# Swapping residues in an antibody Fv against an Xre family regulator

The target is a bacterial DNA-binding transcriptional regulator of the Xre family.

Target sequence: MISYEPLWQTMKRHGATTYTLQAKAGISSSTIRRMQANESVSTNTLDTLCKFFNCELDDIVKFQPDEK

Starting Fv, numbered sequentially along each chain: VH: QVELVQSGAEVKKPGESLKISCKGSGYNLEKSNFGWVRQAPGKGLEWMGEINNYISSTEYSPSFQGQVTISADKSISTAYLQWSSLKASDTAMYYCARYDHSYPEDLYWGQGTLVTVSS VL: DIALTQPASVSGSPGQSITISCTGTSSNIGGNAYVSWYQQHPGKAPKLMIYEDDKRPSGVSNRFSGSKSGNTASLTISGLQAEDEADYYCSSPDESITTMVFGGGTKLTVL

The predicted pose of the binder on its target:
């Protein structure tokens, strides 16, 4: 699966909250709920997050093998 | 190796303008967040603000908002700190710091630029 | 101005342990934010000693350790040495002003 755990750590480095994503990065509340549930988002969302944090894609998402 | 080289020391009078620079050099200097830190003589560190070059966004600490201008030239990996009208209280050491939020342990500091503002 | 609160000075004898406190608010240390610690010798730029609350960069002695609980972060230096005499600063991003803040600094004296 695709995990957003790297995103939550990147946010902590910036002192950012989900409110920060909405108010400053323009990420919708529904997109935030999808990321919290490890659900799909557009690659445009990933691009926006990388630019906002000035970071790489692996600071937003990682591949995590499914549990057996 | 990453280096930050700041412009030389400045001796100025109140009311004069000033622009100091911080140039990054070394491998892989394509993206940079640059911060500026003030340290008045015998005093502590004060974060002034930072620039995200990627989205051309500048954030200032409240006490520096409207007091200085932070800018950058991405093509030469250079950040700037600028005053339109210097005050005696601007006498301080000014550090630039370059960091990558992906690698917070890779924080680089310039050597400092001493600014002296006196009559 | 928002600043993190540190004691102005601490002292210890060689070989002892000392702890420097750094107290903030729920918008920084007590919230969703990592704490960093810097060492500064006179006339030198600061050096990163601790990042992400309790991690050491490569080349930093394991005598330096960081911790955090609630609104307070702590830097502990064990096996105190003369070269540890310096100023120490904590830092944290602050969500309310959307930028980094420093503590006021602590002068460590090794007696």
């Amino acid at each position: 699966m695709i995990s957003y755990e790297p995103l939550w750590q990147t946010m902590k480095r910036h002192g950012a909250t989900t409110y920060t994503l909405q108010a400053k990065a323009g990420i919708s509340s529904s997109t935030i709920r999808r990321m919290q549930a490890n659900e799909s988002v557009s690659t445009n969302t990933l691009d926006t997050l990388c630019k906002f944090f000035n970071c790489e894609l692996d600071d937003i998402v990682k591949f995590q093998p499914d549990e057996k | 190796q990453v280096e930050l080289v700041q412009s030389g020391a400045e001796v100025k009078k109140p009311g004069e303008s000033l622009k100091i620079s911080c140039k990054g050099s070394g491998y892989n200097l394509e993206k940079s967040n640059f911060g500026w830190v003030r340290q008045a003589p015998g005093k502590g560190l004060e974060w002034m603000g930072e620039i995200n070059n990627y989205i051309s966004s500048t954030e200032y600490s409240p006490s520096f908002q409207g007091q200085v201008t932070i800018s950058a030239d991405k093509s030469i990996s250079t950040a700037y700190l600028q005053w339109s009208s210097l005050k005696a209280s601007d006498t301080a050491m000014y550090y630039c710091a370059r960091y990558d939020h992906s690698y917070p342990e890779d924080l680089y500091w310039g050597q400092g630029t001493l600014v002296t503002v006196s009559s | 101005d928002i600043a993190l609160t540190q004691p102005a000075s601490v002292s210890g004898s060689p070989g002892q342990s000392i702890t420097i406190s750094c107290t903030g608010t729920s918008s920084n240390i007590g919230g969703n934010a990592y704490v960093s610690w810097y060492q500064q010798h006179p006339g030198k730029a600061p050096k990163l000693m601790i990042y992400e609350d309790d991690k050491r960069p490569s080349g930093v002695s394991n005598r330096f350790s960081g911790s955090k609980s609630g609104n307070t972060a702590s830097l502990t230096i064990s096996g105190l040495q003369a070269e540890d005499e310096a100023d120490y600063y904590c830092s944290s991003p602050d969500e309310s002003i959307t930028t980094m803040v420093f503590g006021g600094g602590t002068k460590l004296t090794v007696l």

All structures and binding effects here are computed, and it would take experiments to confirm them.

## L:Y34E

The first mutant puts glutamate in place of L:Y34 in CDR-L1 (L: and H: mark the light and heavy chains, and target residues have no prefix). The tyrosine hydrogen-bonds to Q9, rests against K12 and R13, and shares a backbone hydrogen bond with K12.

The mutant is predicted to bind worse than the starting design, so tyrosine stays. No reliable bound arrangement emerges. An acid looks like a natural partner for K12 and R13, but charge probably cannot replace a broad ring lying against their long side chains.

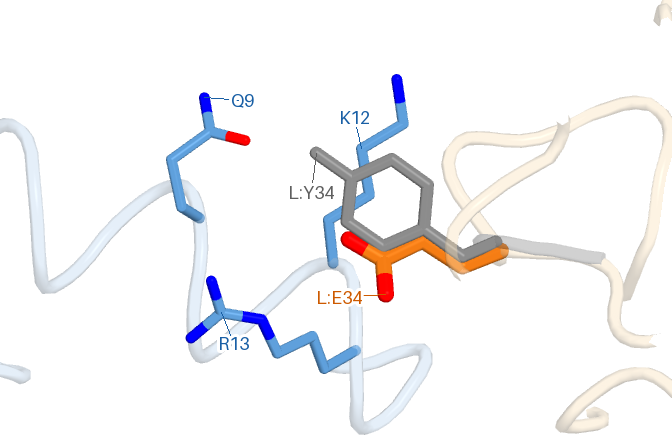
L:Y34E laid onto the earlier design's pose, with the old side chain in gray, the new one in orange and target residues Q9, K12 and R13 in blue. Dashes in these pictures mark polar contacts in a single prediction; a bond that most other predictions lack is treated as absent in the text.

## L:P93L

In CDR-L3, L:P93 sits against H14 and G15 of the target. This swap replaces it with the larger, more flexible leucine.

The result is a predicted loss, and proline is kept. The mutant's position on the target is uncertain. Proline restricts its own backbone, so it may hold the loop in a shape that fits closely around G15.

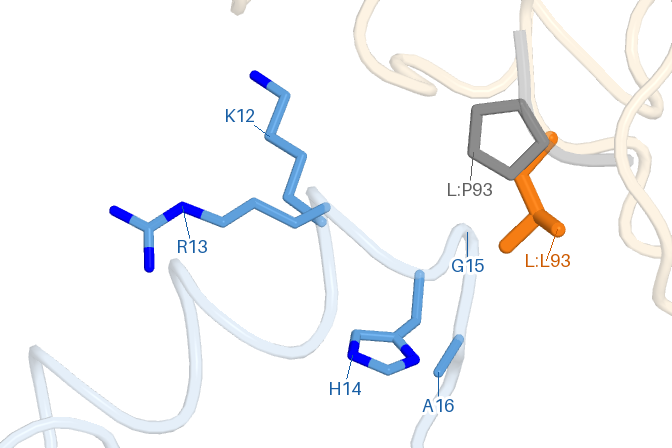
L:P93L overlaid on the earlier pose, beside the target stretch from K12 to A16.

## L:Y34R

This mutant gives L:34 an arginine, replacing the tyrosine that touches Q9, K12 and R13.

The modelled interface deteriorates relative to the start, and no dependable pose remains. Repulsion from K12 and R13 could contribute, but since both charges lose here, the missing aromatic ring is the simpler explanation.

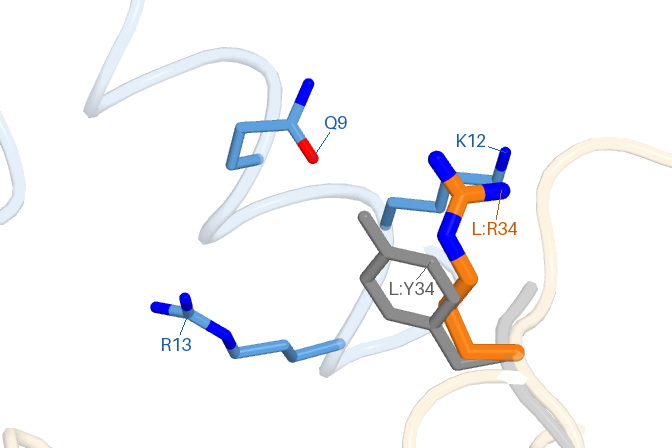
L:Y34R placed on the earlier pose, with target residues Q9, K12 and R13.

## H:N33Y

H:N33 in CDR-H1 forms a hydrogen bond with N54, in a target loop. Swapping it for tyrosine keeps a polar group but mounts it on a bulky ring.

Predicted binding is worse, so the starting design stands. The mutant cannot be placed with confidence. Plausibly, tyrosine is too long for a spot where a short side chain already reaches N54.

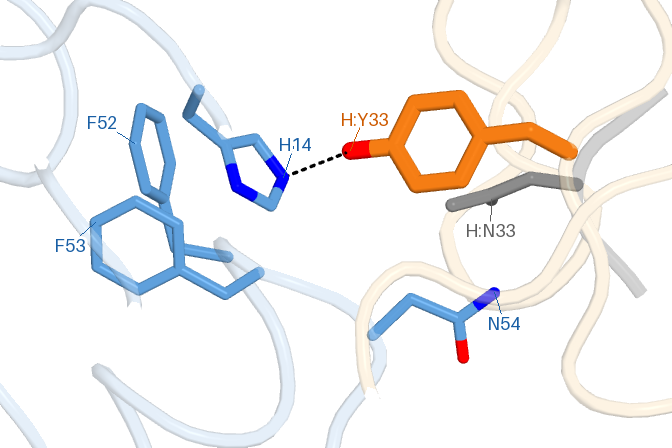
H:N33Y with target residues H14, F52, F53 and N54.

## H:N52W

Tryptophan replaces H:N52 in CDR-H2. The asparagine hydrogen-bonds to the target backbone at K51 and F52 and leans on N54.

This swap brings a predicted loss and is dropped. There is no trustworthy complex to inspect, but bonds to a backbone demand precise geometry, which a large indole is unlikely to reproduce.

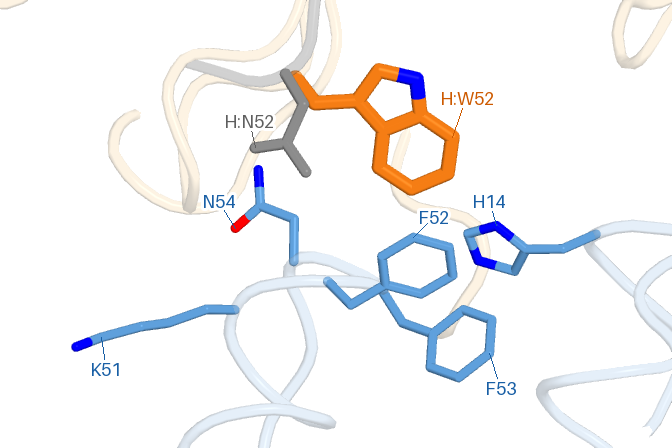
H:N52W superimposed on the earlier pose, near target residues H14 and K51 to N54.

## L:T98E

L:T98 in CDR-L3 only grazes the target's K24. Glutamate lengthens the side chain and adds a negative charge.

The modelled interface improves, making this mutant the best design so far. L:E98 forms a salt bridge with K24, probably because it has both the reach and the charge that threonine lacks. That appears to outweigh the hydrogen bonds lost elsewhere, between L:N32 and the A16 backbone and between the backbones of L:Y34 and K12.

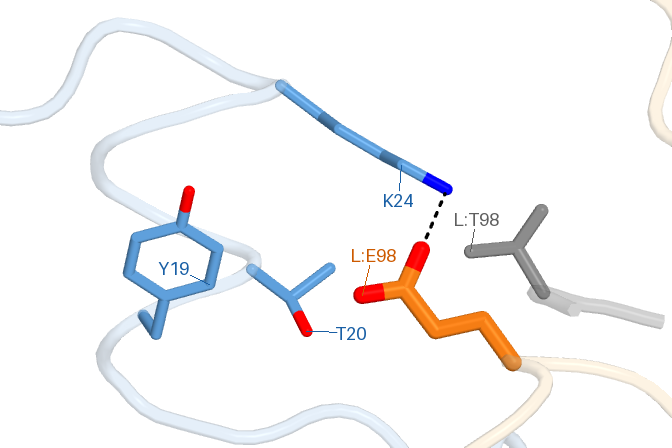
L:T98E with target residues Y19, T20 and K24.

## L:Y34D

With L:T98E carried forward, aspartate replaces L:Y34, which still bonds to Q9 and lies against K12 and R13.

The predicted loss is large, and the swap is discarded. No convincing pose is found. Aspartate is probably too short and polar to cover the surface that tyrosine occupies.

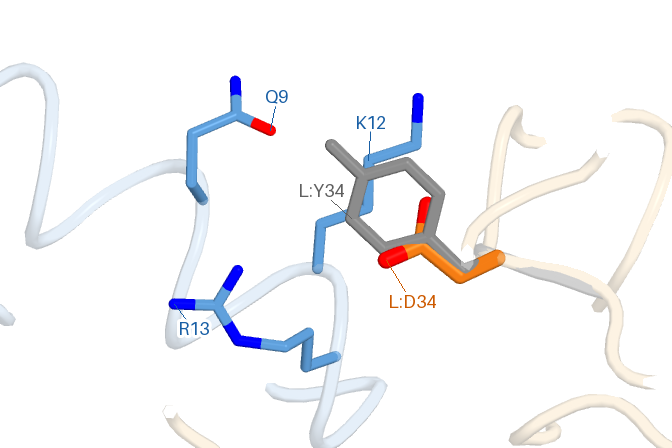
L:Y34D laid over the earlier pose, next to target residues Q9, K12 and R13.

## H:N33T

Here H:N33, the hydrogen-bond partner of the target's N54, becomes threonine.

Predicted binding is essentially unchanged, and the best design so far keeps its asparagine. Threonine also bonds to N54. Taken with the tyrosine mutant, this suggests that being small and polar matters more here than the exact chemical group.

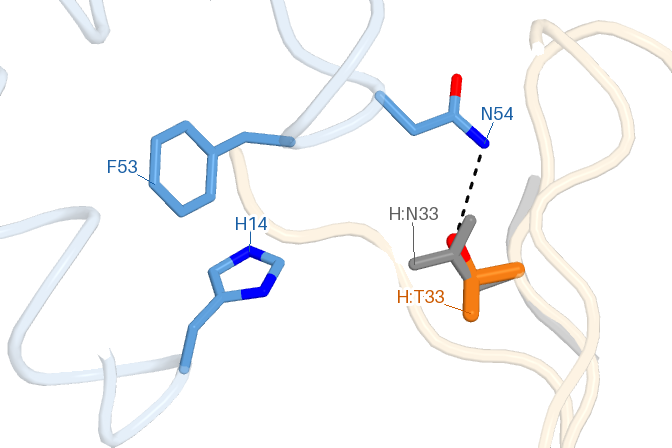
H:N33T with target residues H14, F53 and N54.

## L:E95L

L:E95 in CDR-L3 rests on the target's T17. Leucine trades its charged tip for a branched hydrophobic one.

The mutant is predicted to bind worse, so glutamate remains. Leucine keeps the T17 contact and also reaches G15, so the contacts do not explain the loss. A polar side chain may simply be better suited to this target loop.

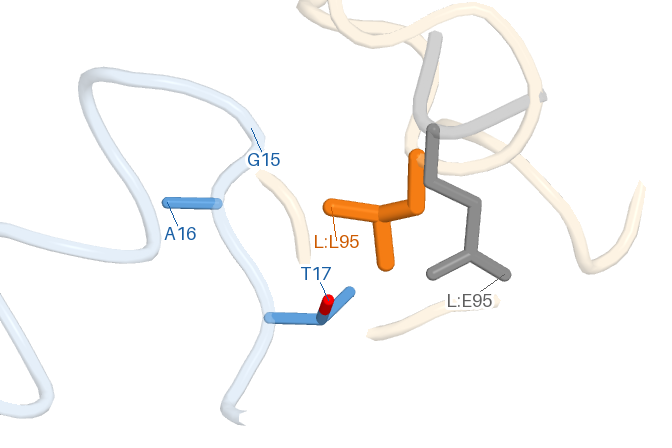
L:E95L with target residues G15, A16 and T17.

## L:N32D

In CDR-L1, L:N32 lies against the target's K12. Aspartate has almost the same shape but carries a negative charge.

The modelled interface deteriorates, and the swap is left behind. The pose becomes too uncertain to show why. A nearby lysine is apparently not enough to make an acid favorable.

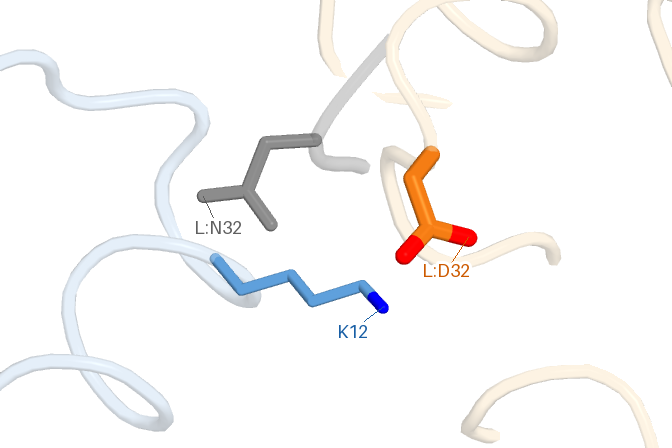
L:N32D set onto the earlier pose, beside target residue K12.

## H:D100R

H:D100 in CDR-H3 makes no consistent contact with the target. Arginine reverses its charge and extends its reach.

A large predicted gain follows, and H:D100R joins L:T98E in the best design so far. The arginine forms a salt bridge with E56, while neighboring H:H101 gains contact with F53. The swap likely helps by both removing a negative charge near an acidic part of the target and supplying a positive one.

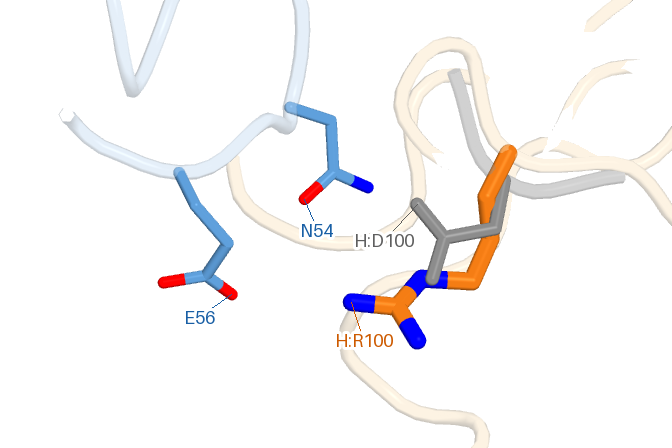
H:D100R with target residues N54 and E56.

## L:N32E

On this updated design, L:N32, still touching K12, is swapped for glutamate, a longer acid than aspartate.

This mutant is predicted to bind far worse, so asparagine stays. Glutamate touches K12 without forming a salt bridge. Other contacts shift: L:P93 meets R13 and L:E98 bonds to T20, but packing is lost between L:Y34 and K12, H:P104 and R13, and H:H101 and F53. Both acids lose at L:32, perhaps because a charge without a well-placed partner is costly at an interface.

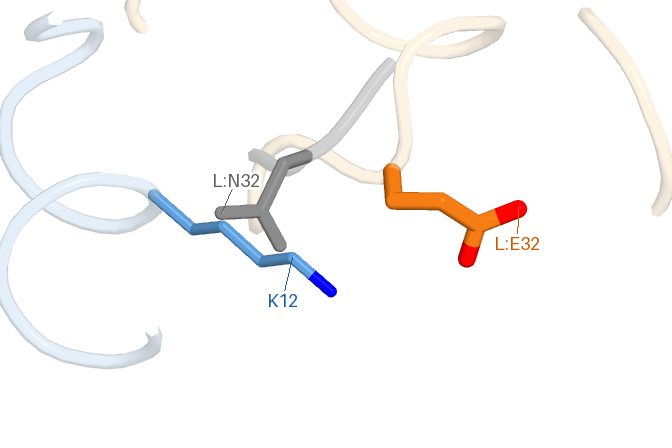
L:N32E beside target residue K12, with the old binder laid onto the new pose.

## L:Y34T

Threonine at L:34 keeps a hydroxyl and adds no charge. It replaces the tyrosine that bonds to Q9 and covers K12 and R13.

The modelled interface deteriorates sharply, and tyrosine is retained. Threonine misses Q9 and only brushes K12 and R13, while H:H101 loses F53. New contacts appear (H:K31 with N54, H:S102 with the E56 backbone, and L:E52 packing against R13) but do not compensate. Acidic, basic and small neutral replacements all lose, which points to the size and reach of tyrosine as what matters.

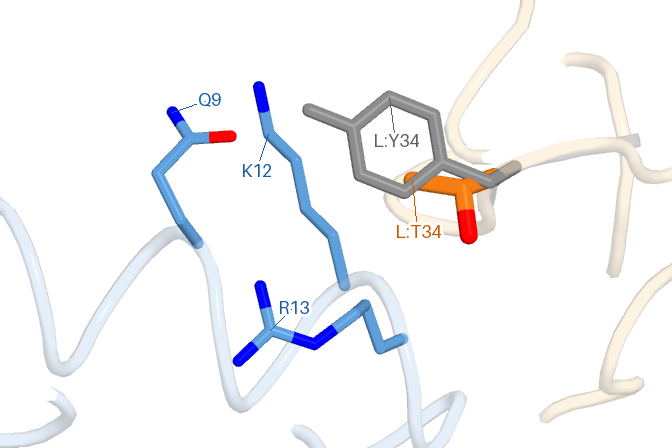
L:Y34T with target residues Q9, K12 and R13.

## L:E98L

This swap exchanges L:E98, the salt-bridge partner of K24, for an uncharged leucine of broadly similar size.

The outcome is a predicted loss, so glutamate keeps its place. Leucine makes only glancing contact with H14 and F52. L:N32 regains its bond to the A16 backbone, but L:E95 leaves T17 and H:H101 leaves F53. Since glutamate beats both threonine and leucine, pairing with K24 is probably its main contribution.

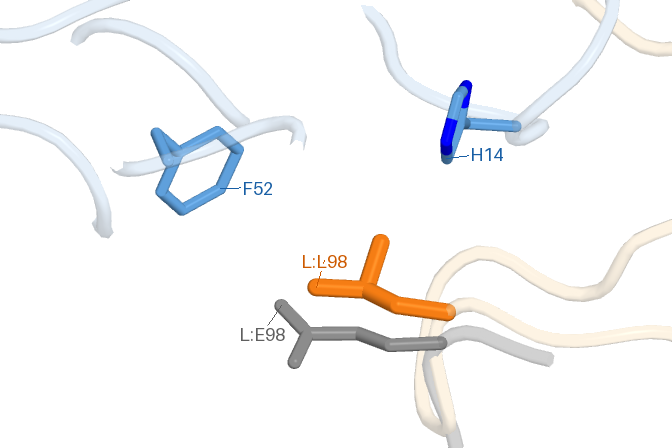
L:E98L near target residues H14 and F52, with the old binder overlaid on the new pose.

## H:H101I

H:H101 in CDR-H3 hydrogen-bonds to the target's H14 and sits against H14 and F53. Isoleucine replaces its polar ring with a branched hydrocarbon.

The mutant is predicted to bind better and becomes the best design so far. Isoleucine nestles among T10, R13, H14, F53 and C55, and its backbone hydrogen-bonds to R13. Broader nonpolar packing seems to be worth more here than the lost bond to H14.

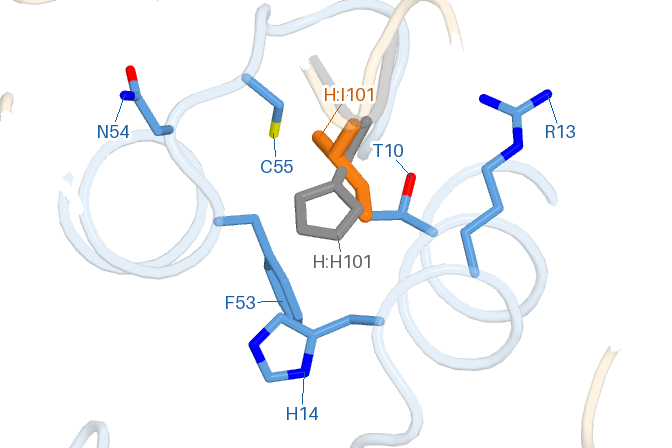
H:H101I with target residues T10, R13, H14, F53, N54 and C55.

## L:T98E/H:D100R/H:H101I

The best design overall carries L:T98E/H:D100R/H:H101I. It is predicted to bind far better than the start, and its interface is modelled with confidence.

Final sequence: VH: QVELVQSGAEVKKPGESLKISCKGSGYNLEKSNFGWVRQAPGKGLEWMGEINNYISSTEYSPSFQGQVTISADKSISTAYLQWSSLKASDTAMYYCARYRISYPEDLYWGQGTLVTVSS VL: DIALTQPASVSGSPGQSITISCTGTSSNIGGNAYVSWYQQHPGKAPKLMIYEDDKRPSGVSNRFSGSKSGNTASLTISGLQAEDEADYYCSSPDESIETMVFGGGTKLTVL

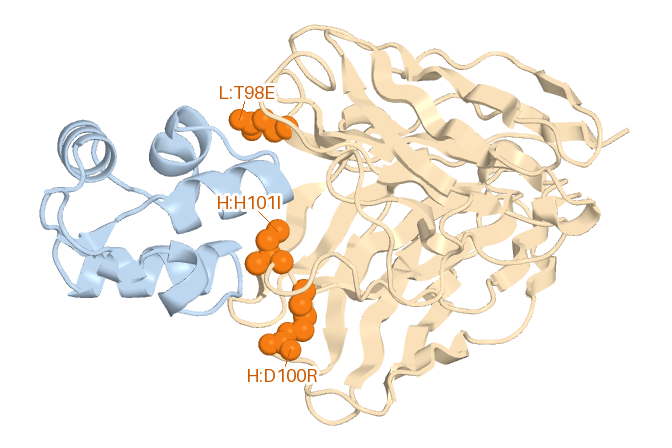
The whole final complex, with the target in pale blue, the binder in pale orange and the side chains of L:T98E/H:D100R/H:H101I as orange spheres.

## What this target wants from a binder

The predictions favor long charged side chains where they can reach a partner: arginine at H:100 for E56 and glutamate at L:98 for K24. The final model also pairs H:K31 with E56, H:E59 with K24 and L:E52 with R13, although no mutant tests those positions.

For packing, they favor hydrophobic isoleucine at H:101, among T10, H14 and F53, and tyrosine at L:34, spanning Q9, K12 and R13. Around the target's K51 to N54, compact polar residues fare best: asparagine or threonine at H:33 and asparagine at H:52.

The swaps to avoid, by these predictions, are bulky aromatics at H:33 and H:52, leucine at L:93, L:95 or L:98, acids at L:32, and charged or small residues at L:34. Although K12 and R13 are positive, the CDR-L1 positions facing them do best with neutral asparagine and tyrosine.